Reading the Interface of a Minibinder and an IclR Family Domain

The starting design is a helical minibinder of 93 residues that lays three of its helices against an IclR family transcriptional regulator domain-containing protein from Pseudomonadota. None of these binders has been made or assayed, so every structure and every effect on binding is a prediction.

Target sequence: MPALRAFNALCGENCFLAVPCGTRAYLTLDALDGEGRALDQPVNERRDALTTSAIGKIFLAHTPALARRLRQAGALPAALDSELPTIGEQGFAFDLQASQARLNCFALPLRLRGRMVAALGASGPADRLDPSLMRHLARRSMRELFDLVKC

Starting binder: MTLLEKARKLNEKFKNKESLTEEEAEEFFDLNMAFLNLDPDDEDFKEIAIQLFGKGDVDDEEIFEVFNEIDDLIEELMEQLHFRFLLKRALNQ

Predicted starting complex, target first:
């Protein structure tokens, strides 16, 4: 089963497959709604989204050089900078209504031959997709999809 | 080959392709991630600078210009809907 579809089936929420696009942005390549149907997406996520979205945080946590370049440019908020080691250790990142009110998101790295090349994200209403549920789904995904996903 | 030369070559090679082999998709991901993981303050920076610029002594303007060029080349390629489809297929196969 492709990684995005397996992640979507596990979460039951809107899910996204994204890749870094240089140092300035990331792109959402594919998206599914909670029922597994194709979901229309905004074209590009801009540099601001690298520091606010769960997907962007995953990319920053796994690319310390990019995080340092943003820090030197004054584009890395101190709260996020202090969060990055935790994201790297636990393996997932949250966006708690930071990108959009009433919307929570979480993300995981997607690896090809052991190296992160992309990310999987999920988003849903904050009153349903709360931090406790997101942590549970992230840990299940890391456990179950690792054996089922070929990247 | 420097990272800049590789970025130029991959941009030219891939911008008109109808399909990517698995090896070609990995080439792109490797370029993208190598660029994102470049650290000018690394204790091995001289080796990185030679890899990136072809010389070990570079100033801030040279770094800025080359980073912007590599960013532009990657963005140009990834803004093509066809190339996005090829990457999506490679990640979902």

The binder's second helix sets Phe29, Met33 and Leu36 against the target, while its Glu26 and Asp30 form salt bridges with the target's Arg113 and Arg115. The fourth helix runs past the target's Cys21, Thr23 and Arg24, and the fifth covers the target's Leu17, Leu27 and Leu29. Every change below is made in the binder, on the running best, which is initially this design.

What happens with Glu26→Arg, Asp30→Ser and Arg84→Glu? The design is predicted to weaken binding greatly and is set aside. The salt bridges to the target's Arg113 and Arg115 vanish, and the binder shifts. Glu84 finds the target's Arg46 but leaves its Leu29. Removing two acids from a positively charged patch probably costs more than the new pairing repays.

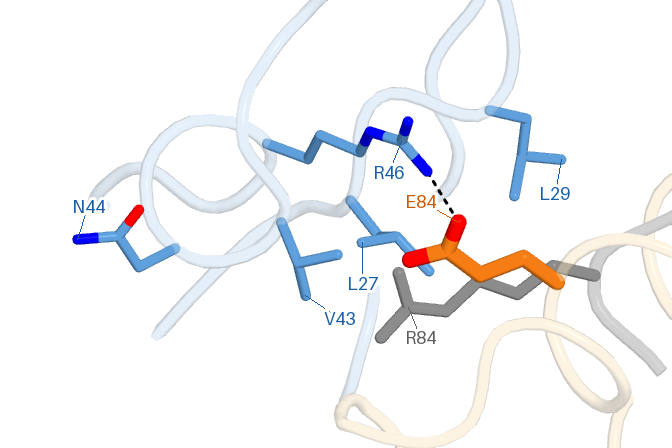
Arg84→Glu near the target's Leu27, Leu29 and Arg46, with the old side chain gray, the new one orange and target residues blue. These views use one predicted model apiece and draw its polar contacts as dashes; only those that persist from model to model count as bonds in the text.

How do Asp72→Glu and Leu87→Asp fare? Predicted affinity decreases, so neither is kept. Glu72 has the same charge as before, yet loses the salt bridge to the target's Arg24. Leu87 only grazed the target's Leu29, and Asp87 makes no lasting contact. The binder shifts, perhaps because a charge suits that greasy neighborhood poorly.

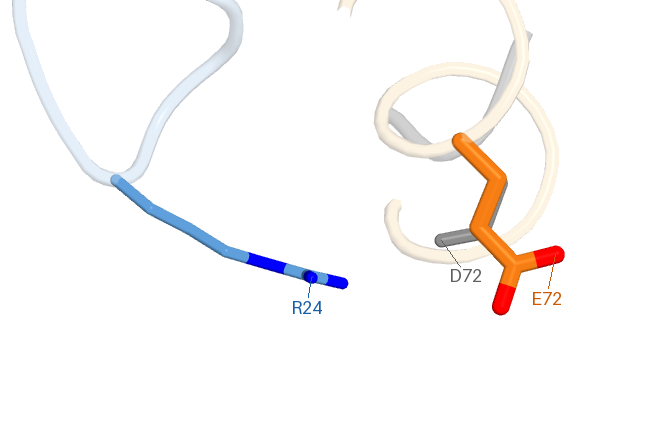
Asp72→Glu beside the target's Arg24.

What about Glu79→Asp with Leu91→Ile? Predicted affinity increases, and this becomes the running best. The shorter acid forms a salt bridge with the target's Arg47, where Glu79 had no steady partner. Branched Ile91 keeps the target's Leu17 and also reaches its Leu110. Both changes preserve chemistry while altering shape, and either could account for the gain.

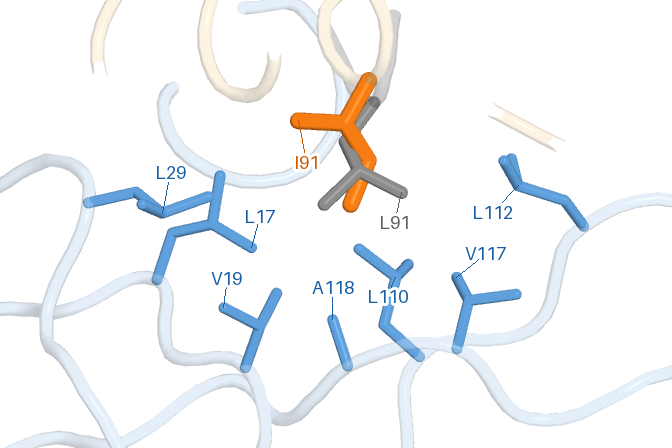
Leu91→Ile among the target's Leu17, Leu110 and Val117.

Do Phe35→Leu, Ile48→Val and Asn92→Leu make a difference? Predicted affinity is about the same, and the running best stands. Leu35 keeps the target's Thr23 but releases its Gly22, position 48 stays clear of the interface, and Leu92 trades the target's Met1 for Leu17. These look like even exchanges.

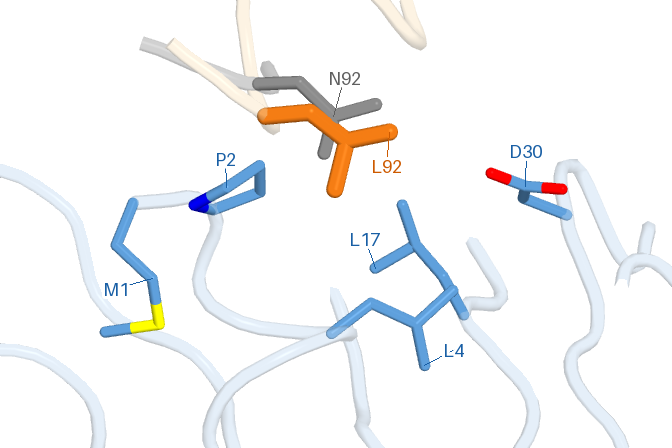
Asn92→Leu near the target's Met1 and Leu17.

And if Asn92→Leu comes with Asp39→Glu? Predicted binding is essentially unchanged, and neither is carried forward. Glu39 preserves the salt bridge to the target's Arg68 and adds contact with its Ala65, while Leu92 again meets the target's Leu17. The binder loop at position 39 seems to accept either length of acid.

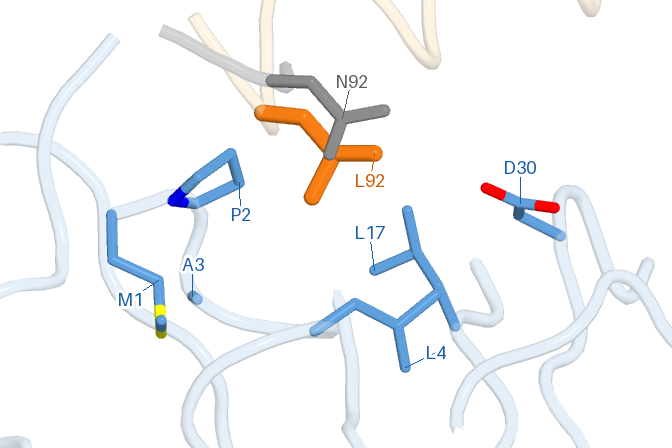
Asn92→Leu with the target's Met1, Pro2 and Leu17.

What does pairing Phe29→Ile with Asn92→Leu do? The pair is predicted to weaken binding and is dropped. Ile29 touches the target's Val117, as Phe29 did. Leu92 reaches the target's Leu17, but this time the binder's Ile91 loses it. The contacts do not settle which change is responsible.

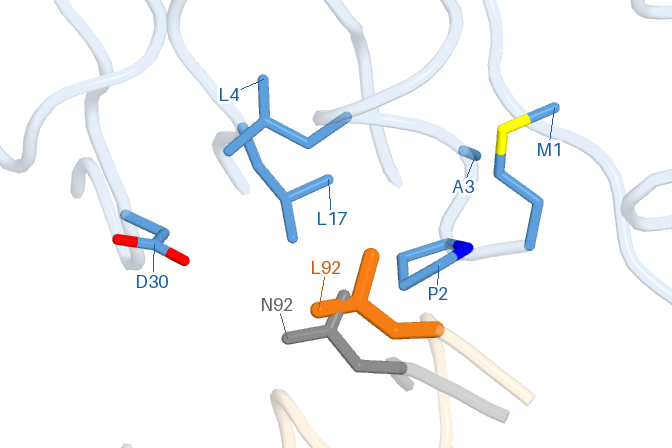
Asn92→Leu beside the target's Leu17 and Asp30.

Where do Phe29→Arg, Asn68→Tyr and Asn92→Ser lead? Predicted affinity falls sharply, leaving the running best in place. Tyr68 loses a hydrogen bond to the target's Arg24, and Ser92 hardly reaches the target. Arg29 lies against the target's Leu112 and Val117, but the binder's Glu22, Glu26 and Asp30 all lose their salt bridges. An added positive charge may disturb their pairing with the target's Arg113 and Arg115.

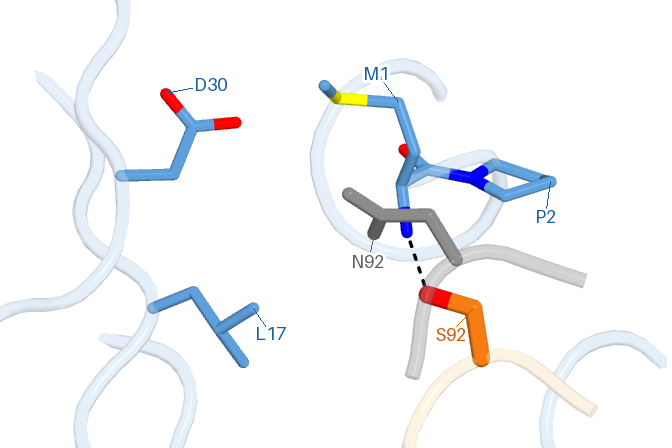
Asn92→Ser near the target's Met1 and Pro2.

What comes of Leu36→Phe, Glu75→Leu and Asn92→Ala? They are predicted to weaken binding and are not kept. Phe36 spreads farther than leucine, reaching the target's Ala25 and Phe59, while Ala92 only brushes the target's first residues. Leu75 cannot maintain salt bridges to the target's Arg24 and Arg47, and the binder's Asp72 and Asp79 lose theirs too. The extra packing apparently fails to cover those losses.

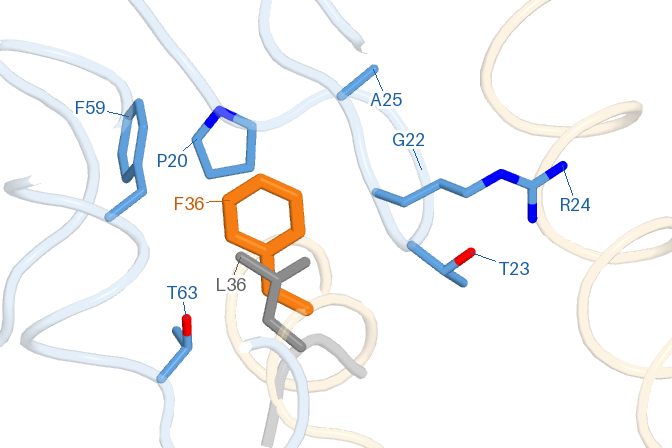
Leu36→Phe among the target's Pro20, Thr23, Ala25 and Phe59.

How does the binder respond to Asp79→Phe and Arg84→Ala? Predicted affinity decreases, and both are discarded. Phe79 exchanges the salt bridge with the target's Arg47 for contact with its Leu27. Ala84 is too short to cover the target's Leu27 and Leu29 as arginine did. Arginine's long carbon stem can serve as a hydrophobic surface, which may be its value here.

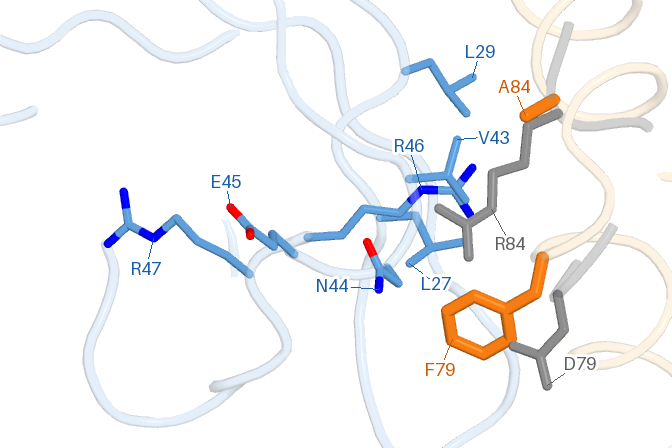
Arg84→Ala and Asp79→Phe near the target's Leu27, Leu29 and Arg47.

What follows from Asp71→Thr, Glu75→Ser and Asn92→Arg? Predicted binding weakens drastically, and the design is set aside. It has no reliable modelled placement, so only the old contacts can be read. Asp71 hydrogen-bonded to the backbone and side chain of the target's Thr23, and both acids paired with its Arg24. Short neutral residues cannot form those salt bridges, a plausible cause, though Arg92 may contribute.

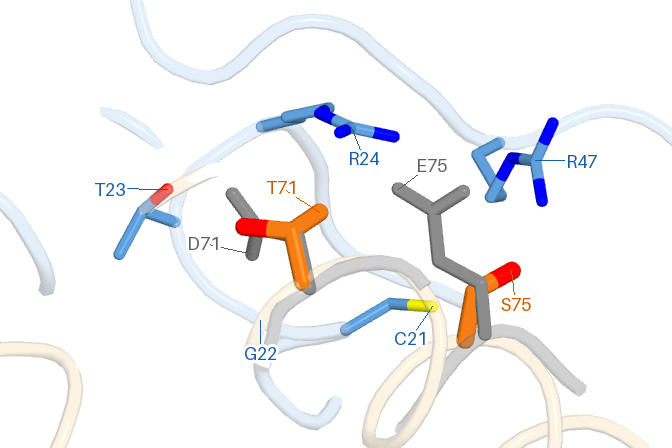
Asp71→Thr and Glu75→Ser, laid onto the earlier design's pose, by the target's Thr23, Arg24 and Arg47.

How do Glu22→Asp, Asp30→Asn and Lys88→Glu play out? They are predicted to weaken binding, so the running best stays. The shorter Asp22 misses the target's Arg113, and neutral Asn30 loses its Arg115. Lys88 had paired with the target's Asp30, whereas Glu88 brings a like charge close to it. Each change undoes a salt bridge, so the cost may be shared.

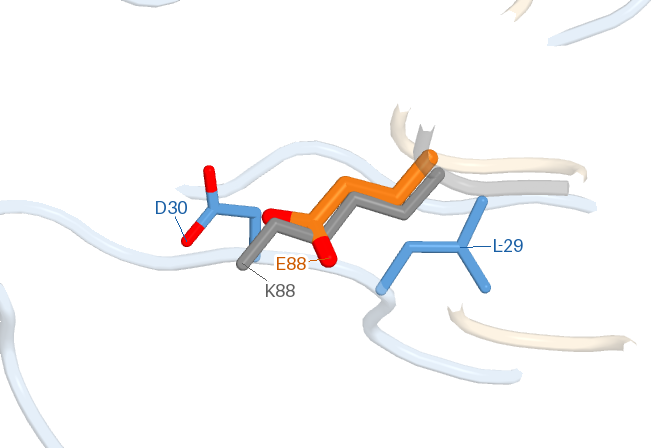
Lys88→Glu beside the target's Leu29 and Asp30.

What is the effect of Ile74→Thr, Glu75→Asp and Met78→Lys? Predicted affinity drops steeply, and none is retained. Thr74 leaves the target's Cys21 and Gly22, Lys78 turns from its Cys21 and Leu27 toward Glu45, and Asp75 keeps its Arg47 but loses Arg24. The binder shifts and the second helix loses salt bridges. This face of the fourth helix probably needs nonpolar side chains to sit properly.

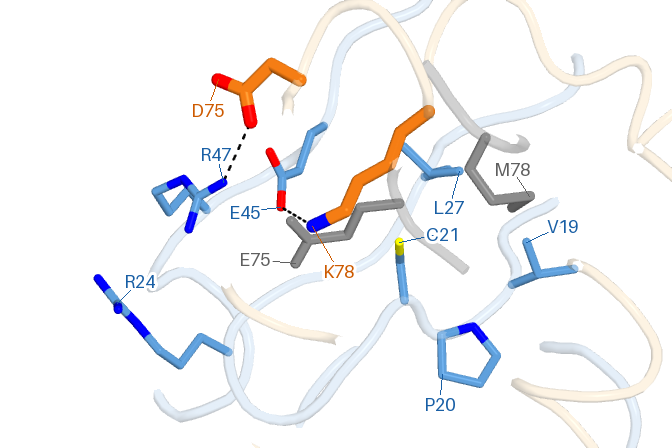
Met78→Lys and Glu75→Asp near the target's Cys21, Arg24, Leu27, Glu45 and Arg47.

What about Phe35→Ser together with Asp71→Glu? The pair is predicted to weaken binding substantially and is dropped. Glu71 retains the hydrogen bonds to the target's Thr23 and the salt bridge to its Arg24, but small, polar Ser35 no longer covers its Gly22 and Thr23. Salt bridges to the target's Arg113 and Arg115 also disappear. Either the lost ring or the longer acid might unsettle the fit.

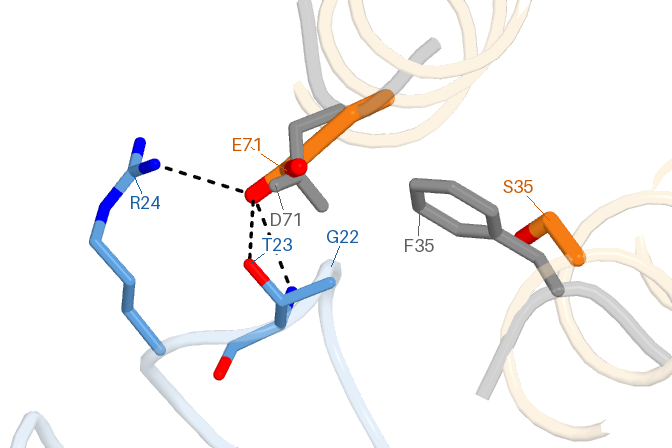
Asp71→Glu and Phe35→Ser around the target's Gly22, Thr23 and Arg24.

How do Ile74→His and Asp79→Glu turn out? Predicted affinity decreases by a wide margin, and the running best holds. His74 touches the target's Cys21 but not its Gly22, and Glu79 loses its Arg47. The binder's Asn32 and Phe35 also lose contacts with the target's loop. Since the starting design also had Glu79, the size of the drop hints that polar histidine is a poor fit.

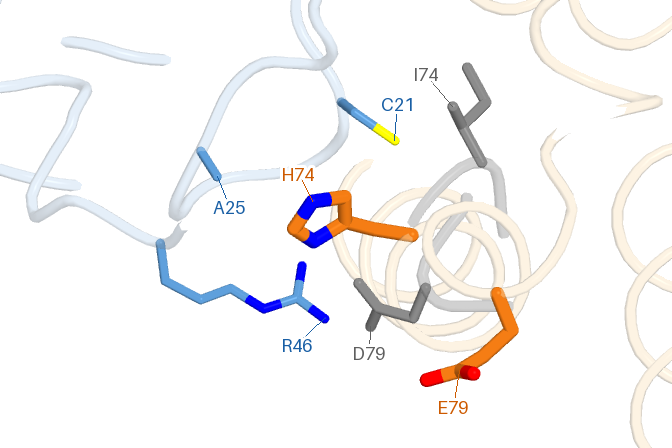
Ile74→His and Asp79→Glu, with the old binder laid onto the new pose, near the target's Cys21, Ala25 and Arg46.

What do Phe29→Ile, Leu36→Met and Met78→Leu do together? They are predicted to strengthen binding, and all three enter the running best. Ile29 adds the target's Val19 and Pro20 to Val117. Flexible Met36 keeps the target's Pro20, Thr23, Thr63 and Leu66, and its backbone hydrogen bond moves from Leu66 to Arg69. Leu78 still covers the target's Cys21 and Leu27. Phe29→Ile earlier accompanied a predicted loss, so the gain may depend on how these nonpolar shapes combine.

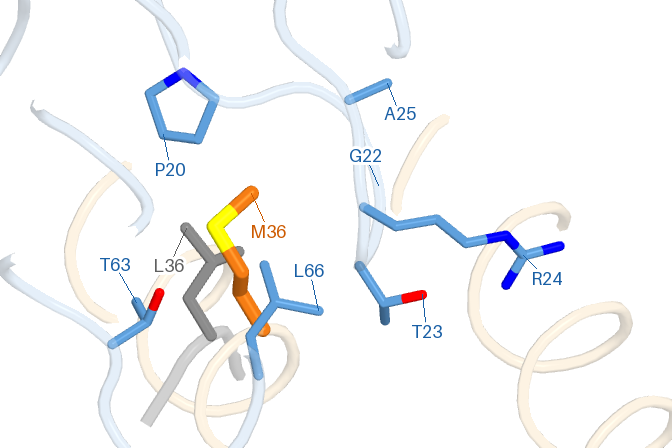
Leu36→Met among the target's Pro20, Thr23, Thr63 and Leu66.

What happens on making Ile29→Arg and Leu38→Val? Predicted affinity decreases, and the design is set aside. Arg29 gives up the target's Val19 and Pro20 for Leu112, and Val38 loses a backbone hydrogen bond to the target's Arg69. The binder's Glu26 and Asp30 lose their salt bridges, as in the other Arg29 design, again suggesting that positive charge is unwelcome here.

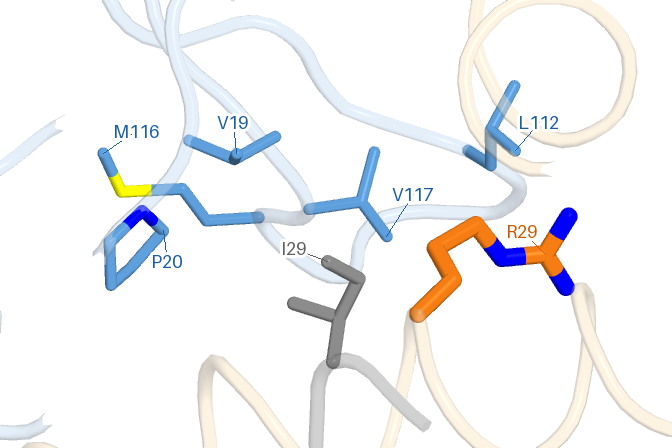
Ile29→Arg near the target's Val19, Pro20, Leu112 and Val117.

And Met36→Trp with Arg84→Asn? These are predicted to weaken binding and are not kept. Trp36 extends to the target's Ala25, Tyr26 and Phe59, but the binder's neighboring Asn37 loses the target's Thr63 and Ala65. Asn84 loses the target's Leu29 and a hydrogen bond to its Asn44. The bulky ring may displace its neighbor, or the shorter residue at 84 may carry the cost.

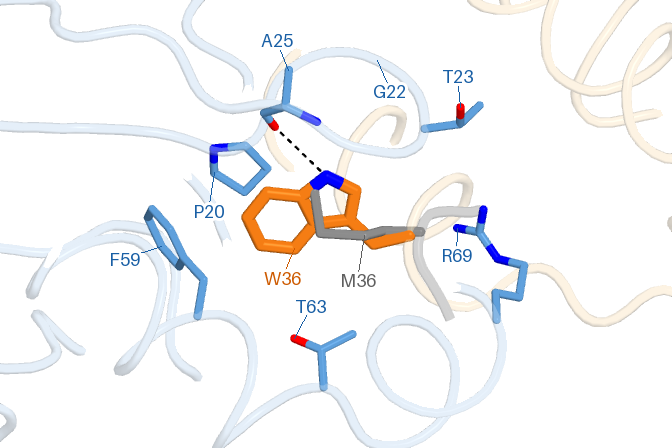
Met36→Trp among the target's Pro20, Thr23, Ala25, Phe59 and Thr63.

The best design overall therefore carries Phe29→Ile, Leu36→Met, Met78→Leu, Glu79→Asp and Leu91→Ile. Its predicted affinity is far higher than that of the start, and its interface is modelled with confidence.

Final binder: MTLLEKARKLNEKFKNKESLTEEEAEEFIDLNMAFMNLDPDDEDFKEIAIQLFGKGDVDDEEIFEVFNEIDDLIEELLDQLHFRFLLKRAINQ

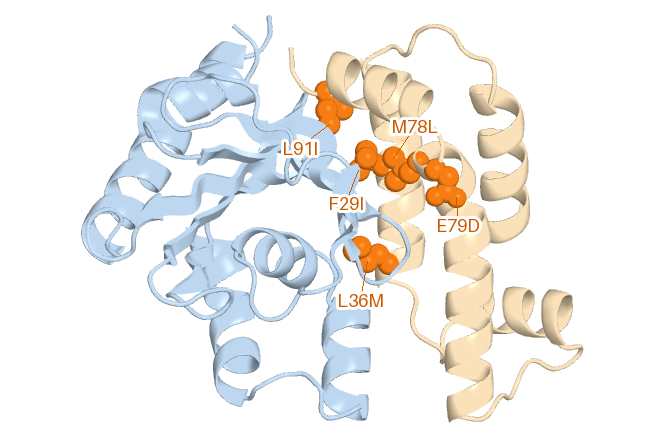
The final complex, with the target pale blue, the binder pale orange and the side chains that differ from the start as orange spheres.

For this target, the predictions favor a nonpolar center with well-placed acids around it. Binder positions 29, 33 and 36 gather around the target's Pro20, positions 74 and 78 cover its Cys21, Gly22 and Leu27, and positions 87 and 91 meet its Leu17, Val19 and Leu29. Medium-sized hydrophobic side chains suit these sites, while the long stems of the binder's Arg84 and Lys88 add cover over the target's Leu29.

The favored acids are the binder's Glu22 and Glu26 facing the target's Arg113, Asp30 facing Arg115, Asp39 facing Arg68, Asp71 facing Thr23 and Arg24, and Glu75 facing Arg46. Asp79 came with a predicted gain but has no steady contact in the final model, so its role is less certain.

The predictions argue against removing those acids, or placing arginine at binder position 29, polar residues at 74 and 78, or an acid at 88. Large rings at 36 broaden contact but appear only in designs with lower predicted affinity. Because the changes always came in groups, each of these preferences remains an inference.